The binder covers a charged face of the target, built from helix, strand and loop residues. Acidic side chains lie along one helix, basic ones line a neighbouring strand, and a few small or greasy residues sit among them. A binder here has to match charge on both sides and still bury some nonpolar surface.

The target is an HTH arsR-type domain-containing protein from Archaea; domains of this family are typically DNA-binding transcriptional regulators. The binder is a nanobody, numbered sequentially along its chain rather than by an antibody scheme.

Target sequence: MAIIGSAKKELLEAIGREPSHGYELSERVGISKSSVYDHLGDLFESDLVKFKKRGRRKVYELTDKGEKLLEALE

Starting binder sequence: EVQLVESGGGLVQPGGSLRLSCVGSGRVISDSAMGWYRQAPGQEPEFLARILKFGLTFYADSVKGRFTISRDLAKSTVYLQMDYLKPEDTAVYYCNAGWIKGEGDAWGQGTQVTVSS

Predicted starting complex, target first:
């Protein structure tokens, strides 16, 4: 089981609760916008989140792997 | 084409219970994250509960402990059990398949819940 930092875990929880734009996640989790985008990049590369474009915005959601990891951490 | 149909709304006394149902077409219930939202007149839609593809659930703080989301895959149905209802719970309740409210995902037409003595 990979160890995940609290910021990344909070982001996974926030995304699981409601798929979100990066800027919304910054406010919901209380982390700077630049840090959120760095974490989202790491989560994306680890196949824990994915995104869809809705208009000009990216909306992040959990992958199947992301949901299973979050379930194991709960 | 995804179709979602809510039912089970109605008039109920404070402290009462209702169970809402959302029947989904095809495999939408098994293949999607499913959610419940509500909207009172003049208010923004409020997230209530979500059940993810593998069964992980989330609840808004305002309803945690009173509302329970569940599903029956054989009946292609998602449920919202609502207990200890309060007048503040009066709203139109919507089922959602997908990710973000109001954008491109499937929504039902809603079912009215009225909590009044």
């Amino acid at each position: 089981m990979a160890i995940i930092g609290s910021a990344k875990k909070e982001l996974l929880e926030a995304i699981g609760r409601e798929p979100s734009h990066g800027y919304e996640l910054s406010e919901r989790v209380g982390i700077s916008k630049s840090s959120v985008y760095d974490h989202l990049g790491d989560l994306f590369e680890s196949d824990l989140v994915k995104f869809k474009k809705r208009g000009r915005r990216k909306v992040y959601e959990l992958t199947d792997k992301g949901e299973k990891l979050l379930e194991a951490l709960e | 084409e995804v179709q979602l149909v809510e039912s089970g709304g109605g008039l109920v006394q404070p402290g009462g219970s209702l169970r809402l149902s959302c029947v989904g077409s095809g495999r939408v219930i098994s293949d999607s994250a499913m959610g419940w939202y509500r909207q009172a007149p003049g208010q923004e839609p409020e997230f209530l509960a979500r059940i993810l593809k593998f069964g992980l659930t989330f609840y808004a703080d305002s309803v945690k402990g009173r509302f329970t989301i569940s599903r029956d895959l054989a009946k292609s149905t998602v449920y919202l059990q609502m207990d200890y209802l309060k007048p503040e719970d009066t709203a139109v309740y919507y089922c959602n398949a997908g990710w973000i409210k109001g954008e491109g995902d499937a929504w039902g037409q809603g079912t009215q819940v009225t909590v009044s003595s």

In the starting complex, CDR2 supplies most of the contacts. Binder Arg50, Phe58 and Tyr59 meet target Arg17, while binder Leu52, Lys53, Phe54 and Gly55 gather around target Glu67, with Lys53 also forming a salt bridge to target Asp64. Binder Leu56 touches target Leu70. From CDR3, Trp99 lies against target Pro19, Lys52 and Glu61, and Asp105 pairs with target Arg54. The structures and the outcomes below are all computed by a structure prediction model, from its scoring of the interface; no experiment has confirmed any of them.

Each step edits the best design so far, called the reference.

## Step 1: positions 98, 99 and 103

Flagging Gly98 to Trp, Trp99 to Phe and Glu103 to Asp, all in CDR3: predicted to be plainly tighter than the reference. All three are carried forward. Gly98 had no steady contact, whereas Trp98 lies against target Pro19 and Arg54. Phe99 keeps the old contacts of Trp99 and adds target Val59. The backbone of Asp103 now hydrogen-bonds to target Arg54, and binder Tyr37 gains a hydrogen bond to target Glu18. The added nonpolar contact probably helps, but the three edits cannot be separated.

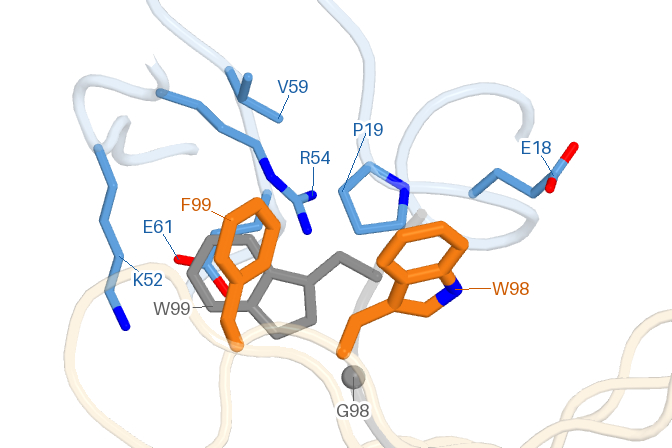
Close-up of Trp99 to Phe and Gly98 to Trp, old side chains gray, new ones orange and target residues blue, including Pro19, Lys52, Arg54, Val59 and Glu61. The close-ups each come from a single predicted structure, whose polar contacts are dashed; the description keeps to bonds found in a majority of the models.

## Step 2: position 58

Consider Phe58 to His, in CDR2. Relative to the reference, the predicted affinity of this binder for the target is greatly lowered, and Phe58 stays. Phe58 lies against target Glu13, Gly16 and Arg17. With His58 the predicted placement is too uncertain to read new contacts. His is also aromatic but more polar, so the likely problem is the loss of a fully nonpolar ring.

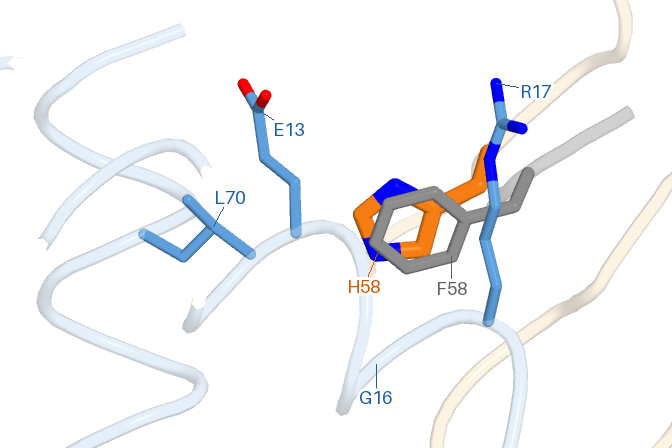
Close-up of Phe58 to His, with target Glu13, Gly16, Arg17 and Leu70 drawn.

## Step 3: position 52

Leu52 to Gly, in CDR2, is predicted to weaken binding to the target by a large margin; the reference keeps Leu52. That side chain sits against target Gly16 and Glu67. Gly has no side chain to replace it, which probably explains the drop, although the altered complex is not placed reliably enough to show what takes over.

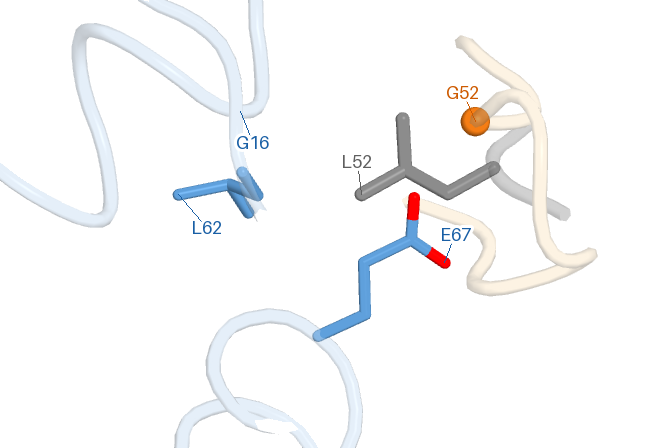
Close-up of Leu52 to Gly, with target Gly16, Leu62 and Glu67 drawn.

## Step 4: position 53

With Lys53 to Tyr introduced in CDR2, the predicted affinity of the binder for the target falls plainly, so Lys53 is retained. Lys53 forms a salt bridge with target Asp64, and its backbone hydrogen-bonds to target Glu67. Tyr53 keeps the backbone bond but, being uncharged, cannot keep the salt bridge. That loss is the likeliest reason. In CDR3, Phe99 also gives up its contacts with target Pro19, Lys52 and Val59, while the backbone of Gly104 gains a hydrogen bond to target Arg54.

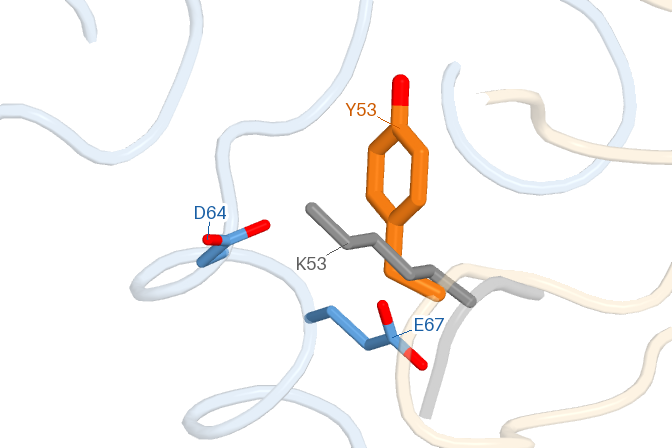
Close-up of Lys53 to Tyr, with target Asp64 and Glu67 drawn.

## Step 5: positions 54 and 98

Logged for Phe54 to Gln in CDR2 with Trp98 to Gln in CDR3: binder predicted to be plainly looser than the reference. Neither edit is kept. Gln54 retains the contacts of Phe54 with target Asp64, Glu67 and Lys68 and adds a hydrogen bond to Asp64. Gln98 still touches target Pro19 but loses Arg54. Elsewhere, the Tyr37 bond to target Glu18 and the Asp105 salt bridge to target Arg54 disappear, and binder Lys53 comes near target Lys50, a like charge. These losses may outweigh the new bond, though the pair leaves each edit's share unknown.

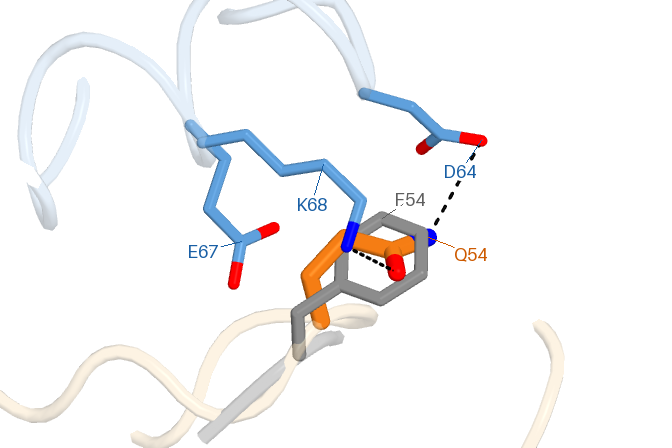
Close-up of Phe54 to Gln, with target Asp64, Glu67 and Lys68 drawn.

## Step 6: positions 54 and 100

The variant of the binder with Phe54 to Tyr in CDR2 and Ile100 to Val in CDR3 is predicted to gain affinity plainly. Both edits join the reference. Tyr54 preserves the ring's contacts with target Asp64, Glu67 and Lys68, as well as the backbone hydrogen bond to Glu67, and adds a hydrogen bond to Asp64. Position 100 has no steady target contact before or after. The new polar contact at 54 is therefore the more plausible source of the gain, but neither edit was tested alone.

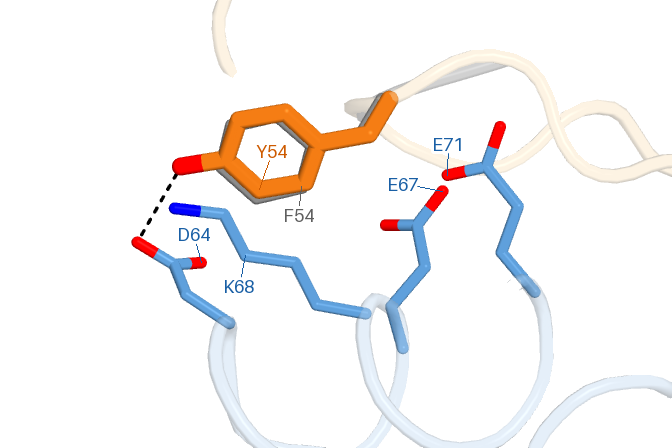
Close-up of Phe54 to Tyr, with target Asp64, Glu67, Lys68 and Glu71 drawn.

## Step 7: positions 50 and 56

Flagging Arg50 to Thr and Leu56 to Thr, both in CDR2: predicted to be far looser than the reference, which remains unchanged. The side chain of Arg50 hydrogen-bonds to the backbone of target Arg17. Leu56 lies against target Leu70, and its own backbone bonds to target Glu67. Thr is shorter than Arg, uncharged, and more polar than Leu, so both anchors may suffer. The new contacts are too uncertain to say which loss matters more.

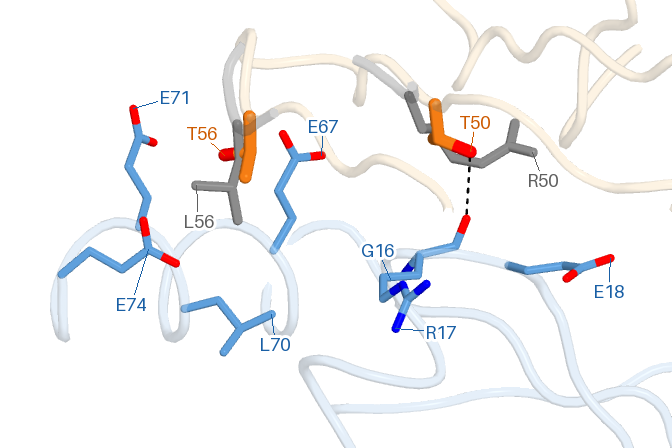
Close-up of Leu56 to Thr and Arg50 to Thr, with target residues including Arg17, Glu67, Leu70 and Glu71 drawn.

## Step 8: position 99

Consider Phe99 to Tyr, in CDR3. Relative to the reference, the predicted affinity of this binder for the target is plainly lowered, and Phe99 stays. Phe99 touches target Pro19, Lys52, Arg54, Val59 and Glu61; Tyr99 holds none of these steadily. The salt bridge from binder Asp103 to target Lys52 goes too, although Trp98 picks up target Val59. The added hydroxyl probably makes the ring less suited to this partly nonpolar site.

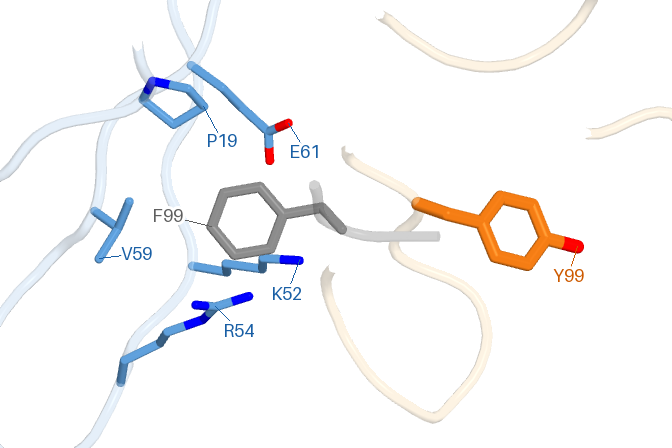
Close-up of Phe99 to Tyr, with target Pro19, Lys52, Arg54, Val59 and Glu61 drawn.

## Step 9: position 52 again

Leu52 to Gly, now alongside Tyr54 and Val100, is predicted to weaken binding to the target by a large margin. Leu52 remains. As in step 3, the edit removes the side chain that meets target Gly16 and Glu67, and the resulting placement is unreliable. The repeat suggests that the need for a side chain here does not depend on the changes made in step 6.

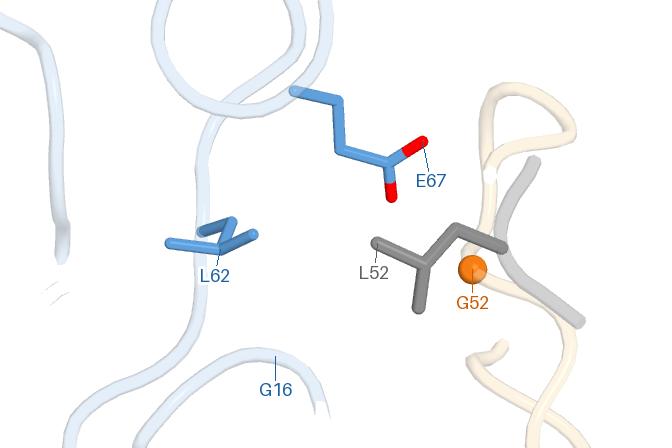
Close-up of Leu52 to Gly in the later reference, with target Gly16, Leu62 and Glu67 drawn.

## Step 10: positions 98, 99 and 103

With Trp98 to Gly, Phe99 to Trp and Asp103 to Arg introduced in CDR3, the predicted affinity of the binder for the target falls by a large margin. None is adopted. Gly98 loses target Pro19, and Trp99 keeps Lys52, Arg54 and Glu61 but not Pro19 or Val59. Arg103 loses both the salt bridge to target Lys52 and the backbone bond to target Arg54. Binder Tyr37 also lets go of target Glu18, and Leu52 of target Gly16. Placing a positive charge near basic residues is a likely contributor, but the edits are not separated.

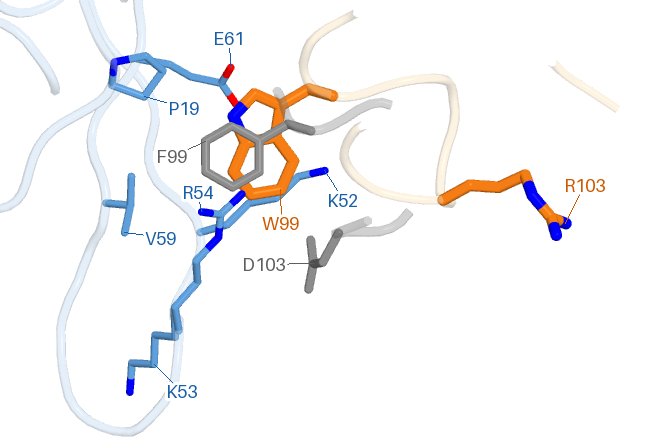
Close-up of Phe99 to Trp and Asp103 to Arg, with target residues including Pro19, Lys52, Arg54, Val59 and Glu61 drawn.

## Step 11: position 52, a charged side chain

Logged for Leu52 to Arg, in CDR2: binder predicted to be plainly tighter than the reference. Arg52 is carried forward. It keeps the contacts of Leu52 with target Gly16 and Glu67, adds target Leu62, hydrogen-bonds to the backbone of Gly16 and forms a salt bridge with target Glu61. Phe99 loses its own contact with Glu61. The likely reason for the gain is a positive charge placed among acidic residues.

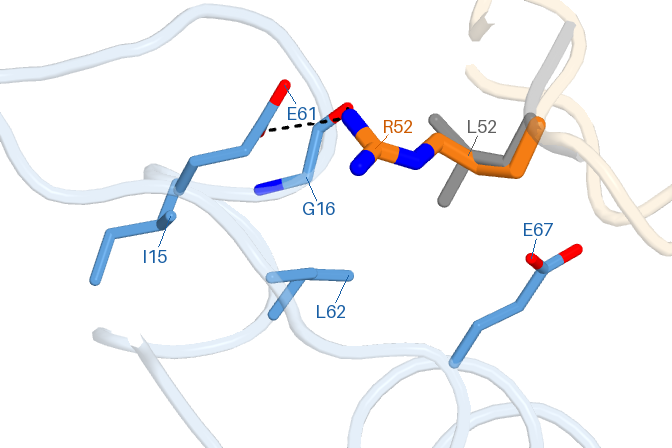
Close-up of Leu52 to Arg, with target Ile15, Gly16, Glu61, Leu62 and Glu67 drawn.

## Step 12: position 99, side chain removed

The Phe99 to Gly variant of the binder, altered in CDR3, is predicted to lose a great deal of affinity, so Phe99 remains. In the reference, Phe99 rests on target Pro19, Lys52, Arg54 and Val59. Gly99 makes no steady contact, and the salt bridge between binder Asp105 and target Arg54 vanishes as well. Losing the whole ring probably accounts for much of the drop.

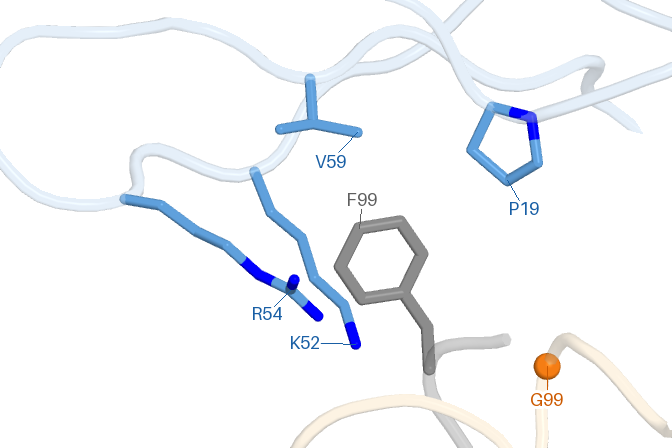
Close-up of Phe99 to Gly, with target Pro19, Lys52, Arg54 and Val59 drawn.

## Step 13: positions 50, 54 and 99

Flagging Arg50 to Lys and Tyr54 to Trp in CDR2, with Phe99 to Leu in CDR3: predicted to be far looser than the reference. All three are dropped. The old residues meet target Arg17, the Asp64, Glu67 and Lys68 group, and the Pro19 to Val59 patch, respectively. The new placement is not dependable, so the contacts do not show which edit does the damage. Leu99 may contribute, since it lacks an aromatic ring.

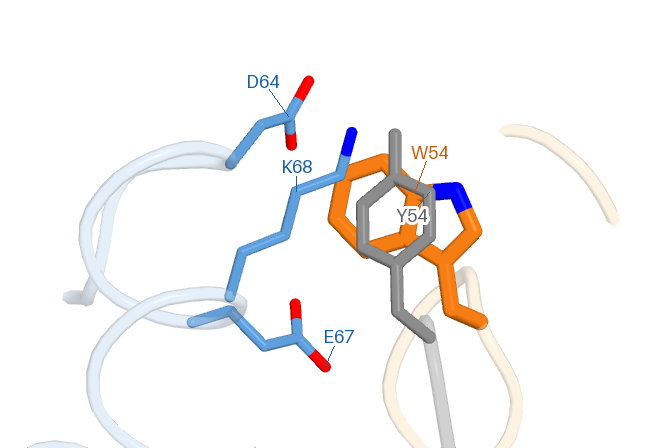
Close-up of Tyr54 to Trp, with target Asp64, Glu67 and Lys68 drawn.

## Step 14: positions 55 and 103

Consider Gly55 to Val in CDR2 with Asp103 to Asn in CDR3. Relative to the reference, the predicted affinity of this binder for the target is plainly lowered, and both edits are left out. Val55 touches target Glu71 but loses the backbone hydrogen bond to target Glu67; neighbouring Leu56 loses its own as well, and Phe58 loses target Leu70. Asn103 keeps its backbone bond to target Arg54. Arg52 gains a salt bridge to Glu67. The bulkier residue at 55 is the likelier culprit, though the loss of charge at 103 cannot be excluded.

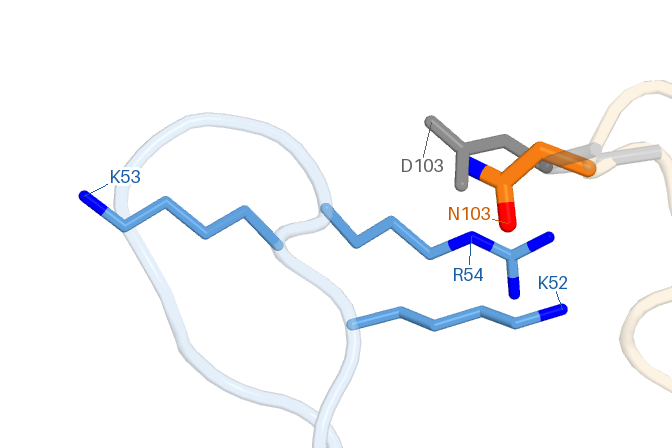
Close-up of Asp103 to Asn, with target Lys52, Lys53 and Arg54 drawn.

## Step 15: positions 50, 53 and 54

Arg50 to Ser, Lys53 to Arg and Tyr54 to Lys, all in CDR2, are together predicted to weaken binding to the target by a large margin. The reference stands. The edits touch the Arg50 bond to target Arg17, the Lys53 salt bridge to target Asp64 and the Tyr54 contacts with target Asp64, Glu67 and Lys68. Lys53 to Arg preserves charge, so the losses of Arg50 and the Tyr54 ring are likelier causes, but the uncertain placement leaves this open.

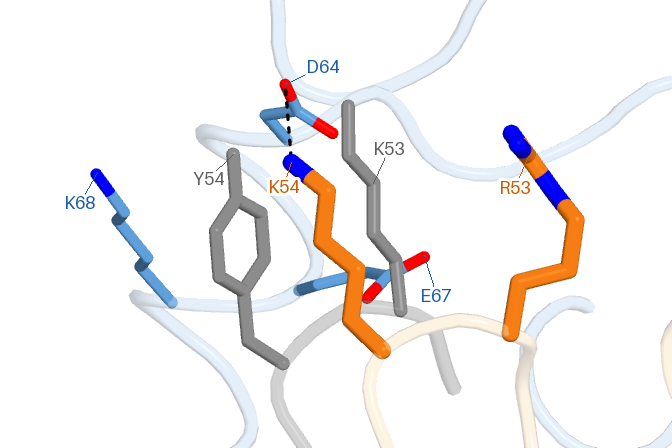
Close-up of Tyr54 to Lys and Lys53 to Arg, with target Asp64, Glu67 and Lys68 drawn.

## Step 16: position 99, an aliphatic side chain

With Phe99 to Leu introduced alone in CDR3, the predicted affinity of the binder for the target falls by a large margin, and Phe99 is kept. Leu99 has no steady contact where Phe99 met target Pro19, Lys52, Arg54 and Val59. Leu is nonpolar too, so greasiness alone seems insufficient; the aromatic ring probably matters.

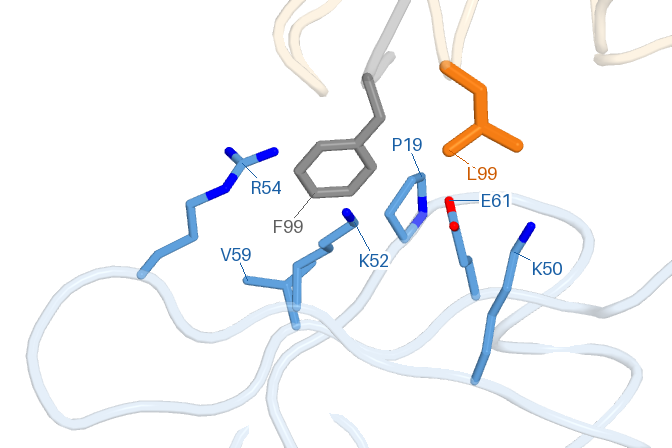
Close-up of Phe99 to Leu, with target residues including Pro19, Lys52, Arg54, Val59 and Glu61 drawn.

## Step 17: position 56

Logged for Leu56 to Tyr, in CDR2: binder predicted to be far looser than the reference, which keeps Leu56. Leu56 touches target Glu67, Leu70 and Glu71, and its backbone bonds to Glu67. Tyr56 reaches target Leu70 and Glu74 instead, and the backbone bonds from positions 54, 55 and 56 to Glu67 are all lost. A larger, more polar side chain probably disturbs this stretch, despite a new salt bridge from Arg52 to Glu67.

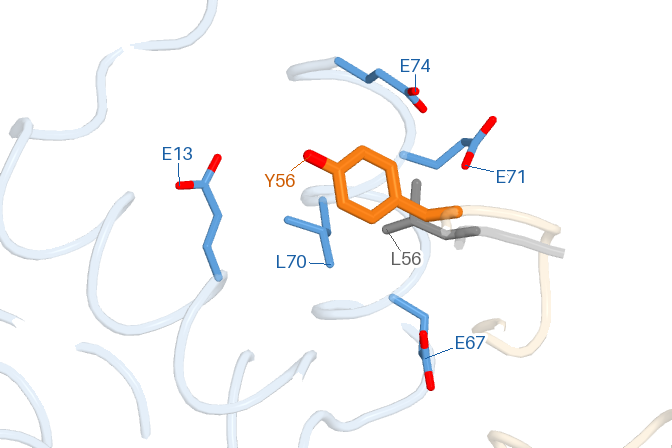
Close-up of Leu56 to Tyr, with target Glu13, Glu67, Leu70, Glu71 and Glu74 drawn.

## Step 18: positions 56 and 59

The variant of the binder with Leu56 to Thr and Tyr59 to Trp, both in CDR2, is predicted to lose affinity plainly. Neither edit is kept. Thr56 retains the backbone bond to target Glu67 and adds another hydrogen bond there, but gives up target Leu70 and Glu71. Trp59 loses the backbone bond to target Arg17 and has only marginal contact with it. Less nonpolar contact at 56 may contribute, as may the change at 59.

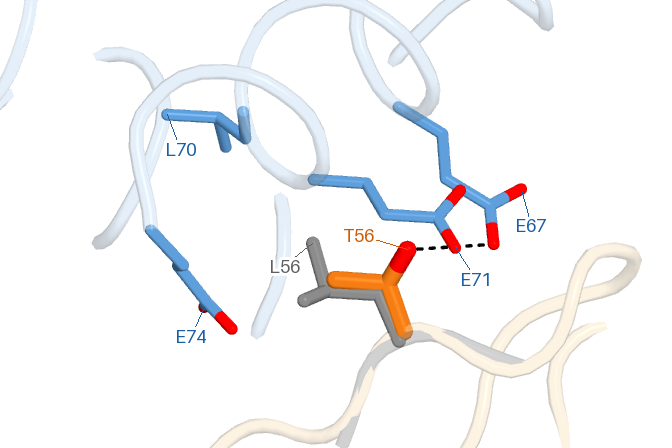
Close-up of Leu56 to Thr, with target Glu67, Leu70, Glu71 and Glu74 drawn.

## Step 19: positions 50, 58 and 104

Flagging Arg50 to Tyr and Phe58 to Asn in CDR2, with Gly104 to Trp in CDR3: predicted to be far looser than the reference, so none is adopted. Arg50 bonds to the backbone of target Arg17, Phe58 lies against target Glu13, Gly16, Arg17 and Leu70, and Gly104 has only slight contact with target Arg54. Replacing nonpolar Phe58 with polar Asn is a plausible cause, but the new placement is too unsure to divide the blame.

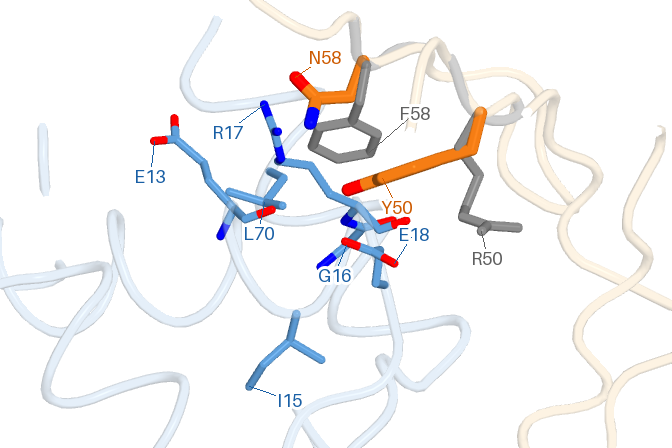
Close-up of Arg50 to Tyr and Phe58 to Asn, with target residues including Glu13, Gly16, Arg17 and Leu70 drawn.

## The final design

The best design overall is the reference set at step 11. It differs from the start by Leu52 to Arg, Phe54 to Tyr, Gly98 to Trp, Trp99 to Phe, Ile100 to Val and Glu103 to Asp. It is predicted to bind far more tightly than the starting design, with moderate confidence in the modelled interface.

Final binder sequence: EVQLVESGGGLVQPGGSLRLSCVGSGRVISDSAMGWYRQAPGQEPEFLARIRKYGLTFYADSVKGRFTISRDLAKSTVYLQMDYLKPEDTAVYYCNAWFVKGDGDAWGQGTQVTVSS

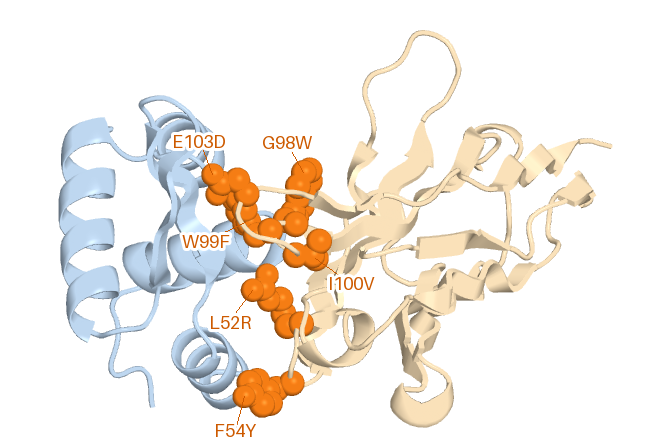
The whole final complex, target pale blue and binder pale orange, with the side chains that differ from the start as orange spheres.

## What this target wants from a binder

The predictions favor a CDR2 that brings positive charge to the target's acidic residues. Arg52 suits the site near Glu61 and Glu67; Leu is workable there, but Gly fails badly both times. Lys53 answers Asp64, and uncharged Tyr does not replace it. At 54, Tyr combines a ring with a hydrogen bond to Asp64, though its benefit was seen only together with Val100.

Around these charges, nonpolar contact still counts. Position 58 favors Phe over the more polar His, and 56 favors Leu: Tyr does much worse alone, and Thr appears only in losing pairs. Gly55 is best left small, with the caution that Val was tested only alongside another edit. Arg50 looks worth keeping for its bond to Arg17, but every replacement came in a group.

In CDR3, position 99 wants the nonpolar aromatic ring of Phe against Pro19, Lys52, Arg54 and Val59. Tyr, Leu and Gly each do worse alone, while Trp was compared only in groups. Trp98 and Asp103 belong to favored combinations, without proof of their separate value. Near the basic strand, keeping the acidic Asp105 opposite Arg54 is sensible, and adding positive charge is best avoided.